# A minibinder against a bacterial DUF2442 domain-containing protein

Target sequence: MVRVRSVEIEPNFHLRLTFTNGETRCFDMRPYLDLPVFRRLRDPAFFALAHVEYGTVVWPGAIDIAPETLYERSMAVVRTETSHHA

Starting design, a 77-residue minibinder: QRLSADELIDRFHRDHFAFQMRGEQSVEEILAFANRWYEENGLDARLEPPAGPGLYEEALATFRRRVMAAIKERARQ

Computed backbone of the complex, before any changes:
Amino acid sequence: MVRVRSVEIEPNFHLRLTFTNGETRCFDMRPYLDLPVFRRLRDPAFFALAHVEYGTVVWPGAIDIAPETLYERSMAVVRTETSHHA
Amino acid sequence: QRLSADELIDRFHRDHFAFQMRGEQSVEEILAFANRWYEENGLDARLEPPAGPGLYEEALATFRRRVMAAIKERARQ
Repeated sequence: MVRVRSVEIEPNFHLRLTFTNGETRCFDMRPYLDLPVFRRLRDPAFFALAHVEYGTVVWPGAIDIAPETLYERSMAVVRTETSHHA
Repeated sequence: QRLSADELIDRFHRDHFAFQMRGEQSVEEILAFANRWYEENGLDARLEPPAGPGLYEEALATFRRRVMAAIKERARQ
């Protein structure tokens, strides 16, 4: 089972996640903010309190989201090489 | 024989999220889900009805907290 190894906060309620399989992915939390359990996350200061606990992302108050959802619904972070042209 | 800490973590994340995705639940539905989940997964715990108003979020938080405590205990053997 893939699990979250680290989380970083990005703008617009996005999470930058690394997973135990070595992937880095970006997850858009906005579709979930309408659920009662996630409503507090609409406060950016509260959203920023995300941390990893037992292989997934957790917020204060034991608010969490399944690691399969984080993985399956995230977008792979494309390795970016800035093209330099002379 | 018993579910490992890793197996409990995986089951909890899946089942807890699936329950949350069903929409708003009453305190009674949360208690029933939590107590059935404890029993089915061999955890010696019980979620009690909250004494005050507006406590379904607190009920879910208490459920998760107790599951994580049980998982931590099993990781120790």

The site combined a hydrophobic patch around the target's Tyr32, Phe38 and Ile65 with a neighboring surface bearing Tyr54 and the acidic Glu53 and Asp64. The binder lay across it with helix 1, while helix 3 approached the Tyr54 side. All structures and changes in binding described here were computed, and none was measured.

## Helix 1 and the flanks of the site

The first variant changed methionine 21 to glutamine and isoleucine 71 to phenylalanine. Met21 had rested against the target's Tyr32 and Leu35, while Ile71 had no consistent contact. With these substitutions, predicted binding appeared essentially unaffected. Gln21 kept only Leu35 and Phe71 reached the target's Tyr54, so a loss and a gain may have cancelled. The starting design remained the current lead.

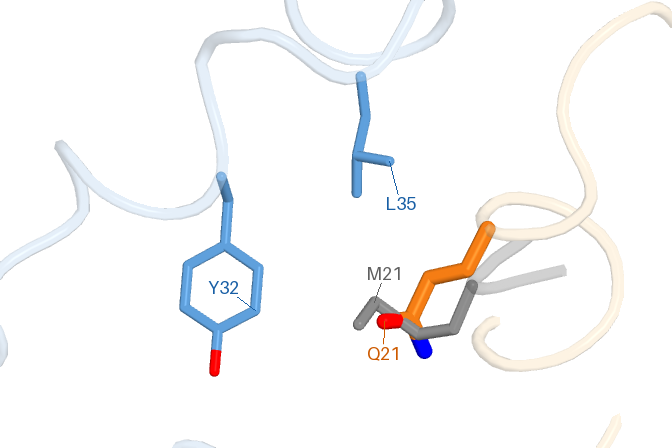
Methionine 21 to glutamine beside target Tyr32 and Leu35, with the old side chain gray, the new one orange and target residues blue. Throughout, dashed lines are the polar contacts of just the one model drawn; the text follows the consensus of the predictions, so the two can differ.

Next came phenylalanine 17 to leucine, tyrosine 56 to isoleucine and isoleucine 71 to lysine. Only Phe17 had engaged the target, nestling among Tyr32, Phe38, Ile65, Ala66 and Thr69. In modelled binding, this was a step backward from the current lead. The variant could not be placed reliably, perhaps because leucine filled that pocket less completely than a ring.

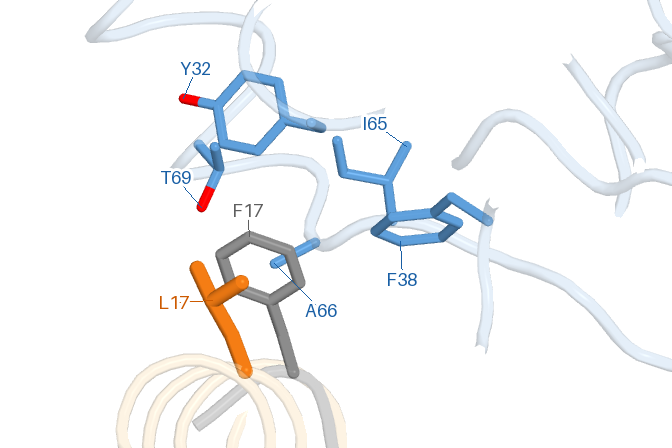
Phenylalanine 17 to leucine among target Tyr32, Phe38, Ile65, Ala66 and Thr69.

Isoleucine 30 to valine, glycine 54 to glutamate and lysine 72 to glutamate followed. Of these, only Lys72 had grazed the target, at Tyr54. Introducing the set increased predicted affinity, and all three were carried forward. Glu72 lay against that tyrosine and hydrogen-bonded to it, as suits a carboxylate near a phenolic hydroxyl. The binder's His16 and Leu60 also gained contact with target Asp64 and Ala62, respectively. The other new residues stayed off the interface, though they could have contributed indirectly.

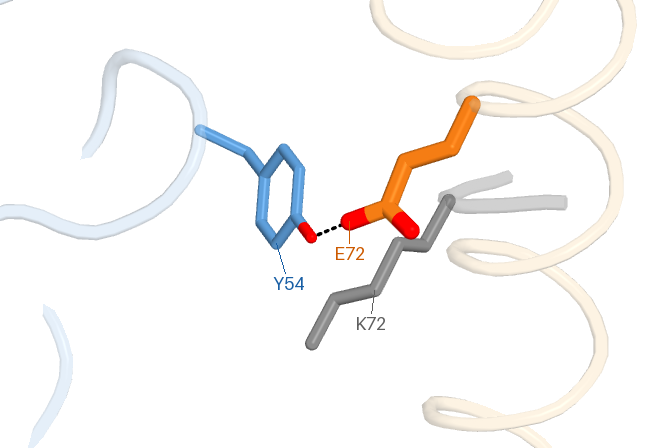
Lysine 72 to glutamate beside target Tyr54.

## The hydrophobic pocket and the acidic patch

One variant combined phenylalanine 17 to arginine with glutamine 20 to arginine. Phe17 had occupied the pocket, and Gln20 had touched the target's Val37 and hydrogen-bonded to Asp64. In their presence, predicted binding appeared greatly diminished. No dependable binding mode emerged, plausibly because burying a charge among nonpolar side chains is costly.

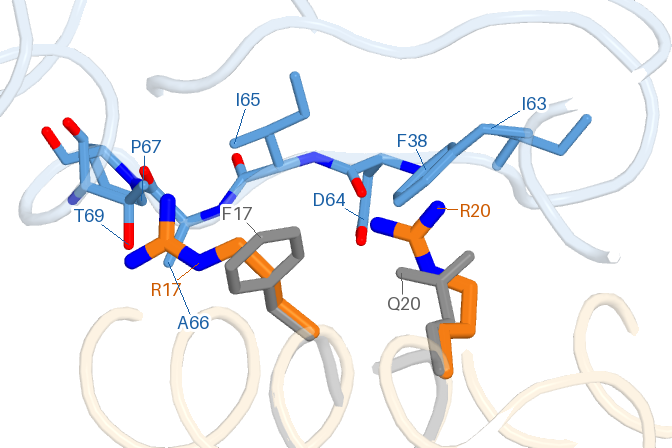
Phenylalanine 17 to arginine and glutamine 20 to arginine, laid onto the earlier design's pose near target Phe38, Asp64 and Ile65.

Phenylalanine 17 to tyrosine was paired with arginine 64 to histidine, altering the pocket residue and the one that formed salt bridges with the target's Glu53 and Asp64. For computed binding, this was a long step backward. The pose became uncertain. The added hydroxyl may have fitted the pocket poorly, and histidine is shorter than arginine and mostly uncharged.

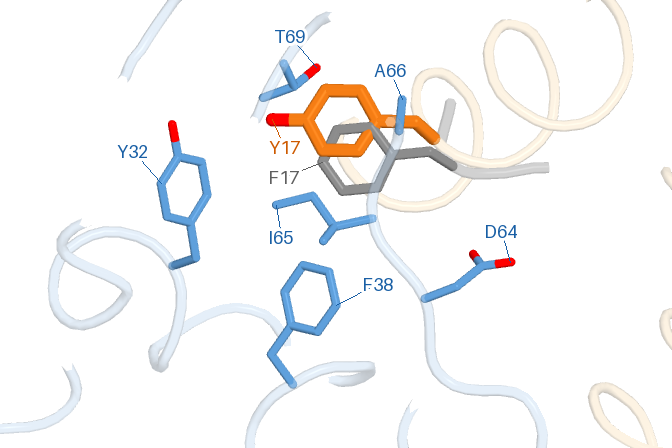
Phenylalanine 17 to tyrosine near target Tyr32, Phe38 and Ile65.

Arginine 64 to histidine was then tried with isoleucine 9 to tyrosine. Arg64 had bridged the same acids, while Ile9 had only brushed the target's Arg3 and Tyr54. Introducing these decreased predicted affinity. Again the binder had no reliable placement, which suggested that the salt bridges mattered, although the bulk of Tyr9 could also have interfered.

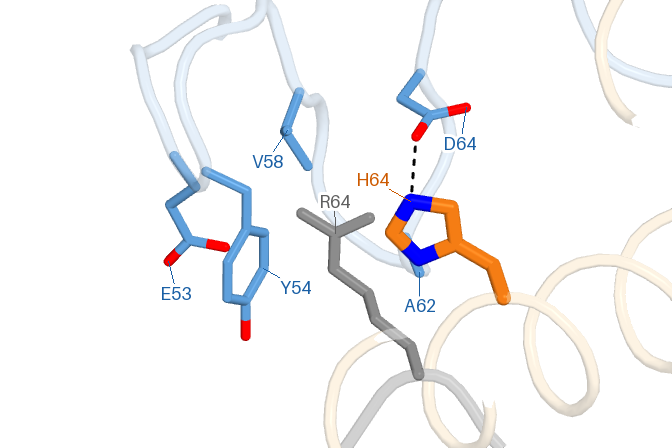
Arginine 64 to histidine near target Glu53, Tyr54 and Asp64.

Another variant changed glutamine 20 to tyrosine and glutamate 57 to lysine. Gln20 had met the target's Val37 and Asp64, and Glu57 had formed a salt bridge with its Arg40. Modelled binding appeared about the same, and the current lead stayed. Tyr20 kept Val37 and a hydrogen bond to Asp64 while adding Phe38, but Lys57 lost the bridge. The ring's extra contact may have offset that loss.

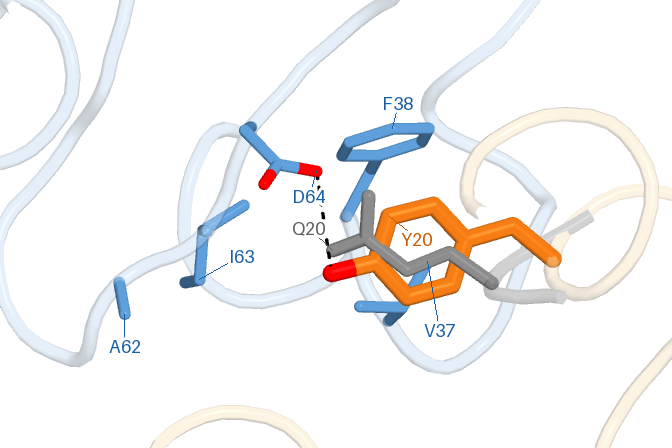
Glutamine 20 to tyrosine near target Val37, Phe38 and Asp64.

## Behind the binding face

Tryptophan 37 to phenylalanine, in helix 2, came with threonine 62 to serine, in helix 3. Neither original residue had consistently met the target. In predicted binding, the pair was a large improvement and was carried forward.

The replacements also stayed off the interface. Elsewhere, the binder's Phe63 gained contact with target Ala62, and its Arg64 hydrogen-bonded to the backbone of Glu53, while His13, His16 and Gln20 each gave up an interaction. These shifts did not readily explain so large a gain. The smaller side chains may have let the helices settle differently.

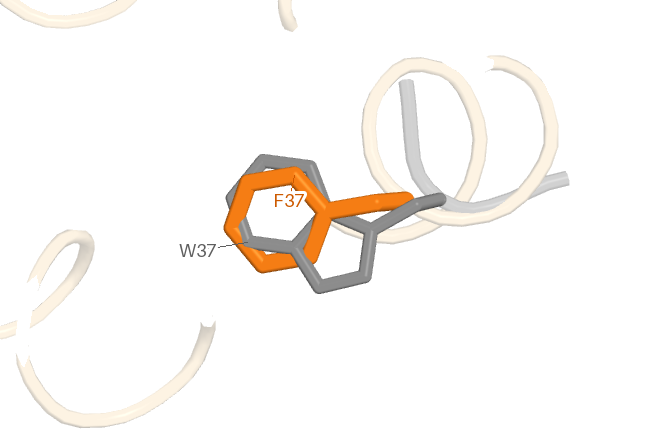
Tryptophan 37 to phenylalanine, with no target residue close enough to be drawn.

## Around the target's Tyr54 and Asp64

Histidine 13 to tyrosine, arginine 64 to tryptophan and glutamate 72 to arginine were made together. His13 had lain against the target's Tyr54, Thr56 and Pro67, Arg64 had held Glu53 and Asp64, and Glu72 had bonded to Tyr54. Introducing them sharply decreased predicted affinity. Tyr13 hydrogen-bonded to the target's Tyr54 backbone, and Trp64 spread over Tyr54, Val58, Ala62 and Asp64, hydrogen-bonding to the last. However, the salt bridges vanished and Arg72 disengaged. Aromatic contact apparently could not replace those interactions.

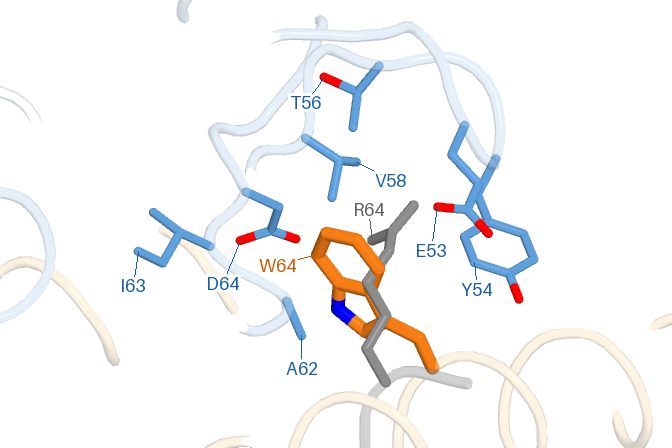
Arginine 64 to tryptophan near target Glu53, Tyr54, Val58 and Asp64.

The next variant carried histidine 13 to methionine, histidine 16 to asparagine and glutamate 72 to glutamine. His13 and Glu72 had both met the target's Tyr54, and His16 had hydrogen-bonded to Asp64. With these changes, computed binding appeared much diminished. The pose was no longer trustworthy. Losing a flat ring, shortening a hydrogen-bond donor or neutralizing an acceptor could each have contributed.

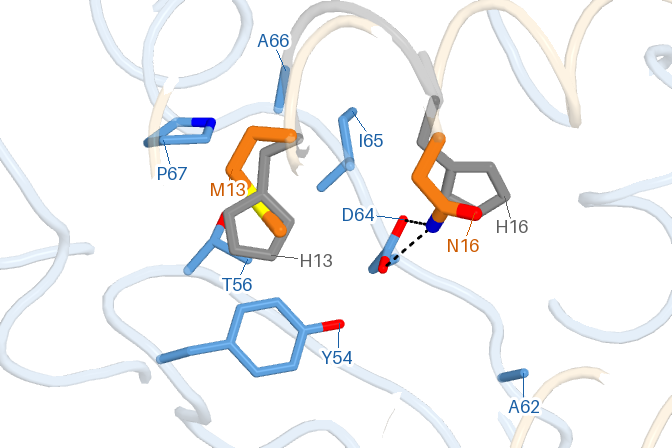
Histidine 13 to methionine and histidine 16 to asparagine near target Tyr54, Thr56, Asp64 and Pro67.

## The pocket and its rim

Phenylalanine 17 to tyrosine returned, now with glutamate 24 to arginine. Phe17 had filled the pocket, whereas Glu24, in a loop, had only skimmed the target's Pro36. In predicted binding, this fell far behind the current lead. The binder again lacked a convincing placement. The recurrence cast suspicion on the hydroxyl, though Arg24 might also have been repelled by the target's Arg39.

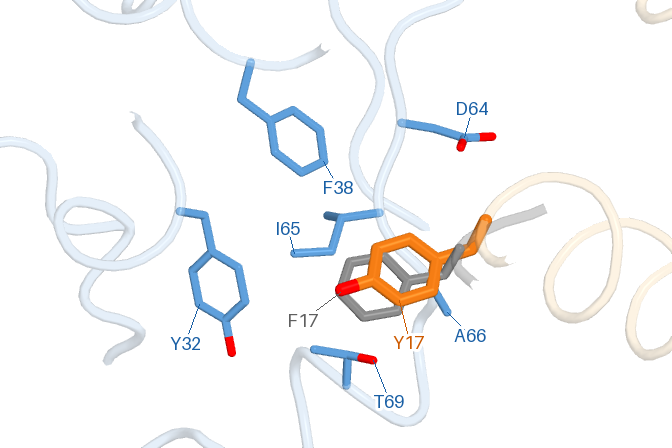
Phenylalanine 17 to tyrosine among target Tyr32, Phe38, Ile65 and Thr69.

Phenylalanine 12 to leucine accompanied glutamine 20 to arginine. Phe12 had grazed the target's Asp64, while Gln20 had bonded to its backbone and touched Val37. Introducing the pair greatly decreased modelled affinity. Leu12 drew away, and Arg20 kept Val37 but bonded to the backbone of Gly61 and Ala62 instead. Despite some new contacts along helix 1, the binder's Phe17 lost Tyr32, Phe63 lost Ala62 and Arg64 lost its backbone bond, suggesting a less favorable seating.

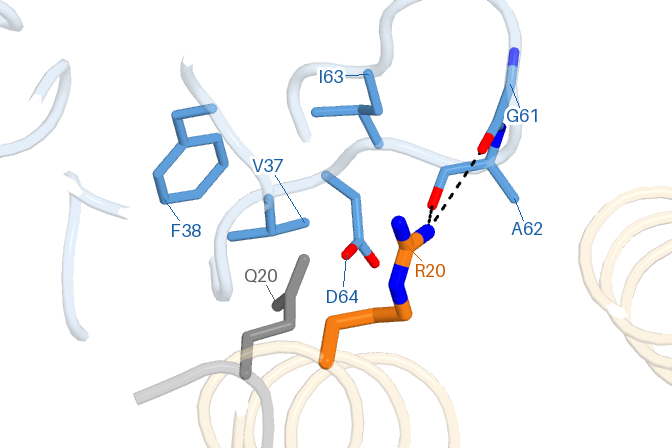
Glutamine 20 to arginine near target Val37, Gly61, Ala62 and Asp64.

## Along helix 1 and its neighbors

Aspartate 6 to tryptophan was combined with arginine 14 to histidine. Asp6 had formed a salt bridge and a backbone hydrogen bond with the target's Arg3. Arg14, initially paired with target Glu68, by now only brushed it and Ala66. In their presence, predicted binding appeared enhanced, and both were carried forward. Trp6 covered the target's Arg3, Tyr54 and Gly55, and His14 hydrogen-bonded to Glu68. A broad ring may have been worth more than an exposed salt bridge, but neither substitution was tested alone.

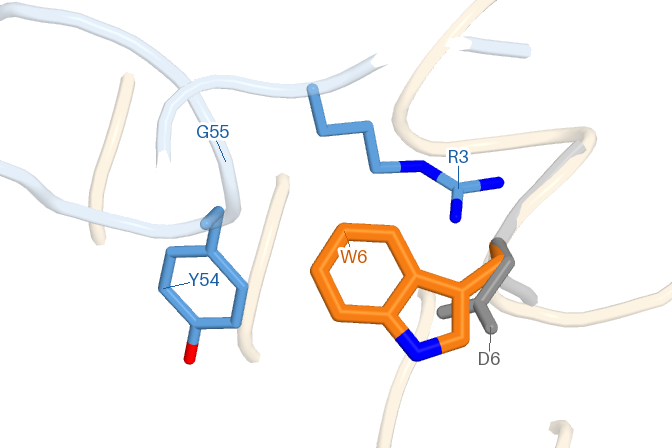
Aspartate 6 to tryptophan beside target Arg3, Tyr54 and Gly55.

Histidine 13 to tyrosine was tried again, with phenylalanine 63 to leucine. His13 had contacted the target's Tyr54, Thr56 and Pro67, and Phe63 its Ala62. In computed binding, this was a major step backward. Tyr13 kept those partners, added Asp64 and bonded to the backbone of Glu53, while Arg64 lost its own bond to that backbone. Leu63 made no lasting contact. The larger ring may have crowded Arg64, though the loss of Phe63 could also have mattered.

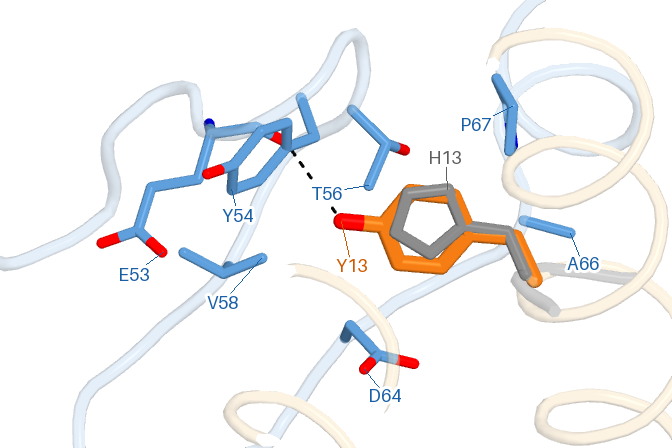
Histidine 13 to tyrosine near target Glu53, Tyr54, Thr56 and Pro67.

Phenylalanine 17 to valine, glutamine 20 to asparagine and alanine 61 to aspartate came next. Phe17 had sat in the pocket, Gln20 had met the target's Val37 and Asp64, and Ala61 had skimmed its Gly61 and Ala62. Introducing them lowered predicted affinity markedly. No clear pose remained. Valine probably underfilled the pocket, asparagine had less reach, and aspartate brought negative charge toward an already acidic region.

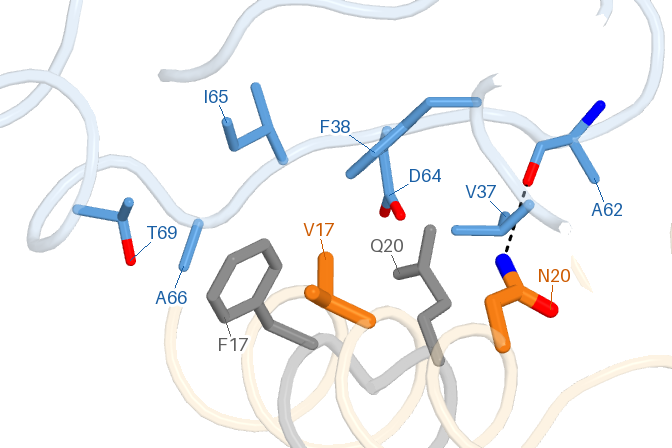
Phenylalanine 17 to valine and glutamine 20 to asparagine near target Val37, Phe38, Asp64 and Ile65.

Histidine 13 to phenylalanine was paired with histidine 14 to leucine. His13 had rested on the target's Tyr54, Thr56 and Pro67, and His14 had bonded to Glu68. With both replaced, modelled binding appeared strongly diminished. Phe13 added Asp64 and Ala66, but Leu14 could not hydrogen-bond to Glu68, and Arg64 again lost its backbone bond. Nonpolar side chains probably suited these acidic surroundings poorly.

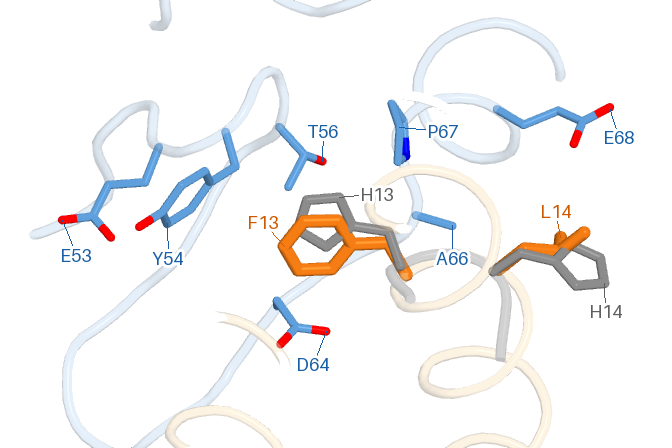
Histidine 13 to phenylalanine and histidine 14 to leucine near target Tyr54, Asp64, Pro67 and Glu68.

Histidine 16 to arginine came with arginine 64 to glutamate. Both original residues had engaged the target's Asp64, and Arg64 had also held Glu53 and touched Val58. In predicted binding, this variant was far behind the current lead. Its placement was unreliable. The binder's Glu64 would have faced like charges, a repulsion that Arg16 apparently could not offset.

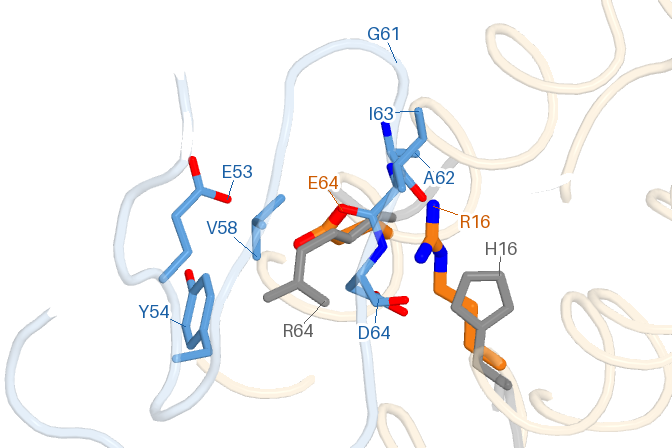
Arginine 64 to glutamate and histidine 16 to arginine, laid onto the earlier design's pose near target Glu53, Val58 and Asp64.

Histidine 13 to isoleucine was combined with glutamate 24 to tyrosine. His13 had met the target's Tyr54, Thr56 and Pro67, while Glu24 by now touched Pro36 and formed a salt bridge with Arg39. Introducing these greatly reduced computed affinity. No binding mode was well supported. A branched side chain may have fitted poorly in place of histidine's ring, and tyrosine could not keep the salt bridge.

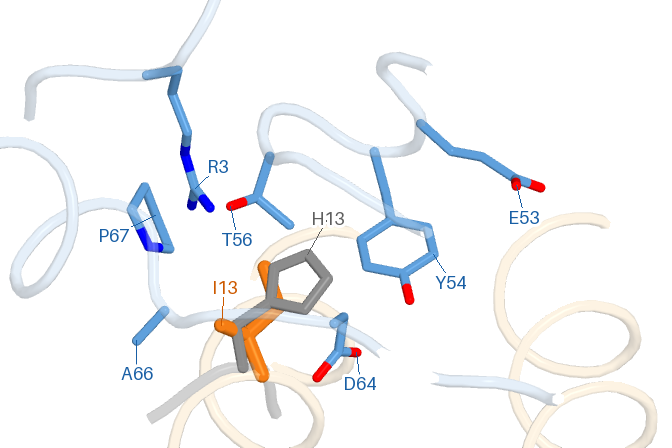
Histidine 13 to isoleucine near target Tyr54, Thr56 and Pro67.

## What the predictions favored

The best design carried Trp6, His14, Val30, Phe37, Glu54, Ser62 and Glu72 in place of the starting residues. It was predicted to bind far better than the start, through a confidently modelled interface.

Final design: QRLSAWELIDRFHHDHFAFQMRGEQSVEEVLAFANRFYEENGLDARLEPPAGPELYEEALASFRRRVMAAIEERARQ

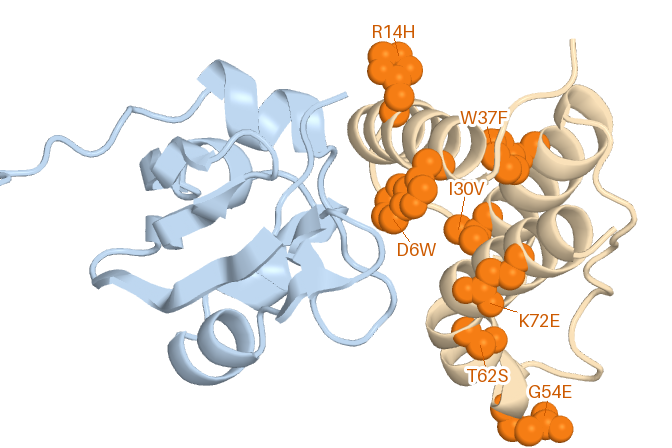
The final complex, with the target pale blue, the binder pale orange and side chains that differ from the start as orange spheres.

The predictions favored phenylalanine at binder position 17 for the hydrophobic pocket, arginine at 64 for the target's Glu53 and Asp64, and a compact, polar histidine at 13 beside Thr56 and Pro67. Every variant replacing one of these fared worse, although each also carried other substitutions.

Around that center, the favored binder enclosed the target's Tyr54 with Trp6, Ile9, Met68 and the hydrogen-bonding Glu72. It offered His14 and His16 as hydrogen-bond partners for target Glu68 and Asp64, and the acidic Asp10 and Glu24 for Arg3 and Arg39. Binder positions 20 and 21 showed some latitude, and the jointly smaller residues at 37 and 62 showed that positions off the interface deserved attention.

The predictions argued against a smaller, charged or hydroxyl-bearing side chain at 17, loss of the positive charge at 64, arginine at 20, and larger rings or aliphatic side chains at 13. Extra hydrophobic contact was generally not favored when it cost the polar interactions with the target's acids.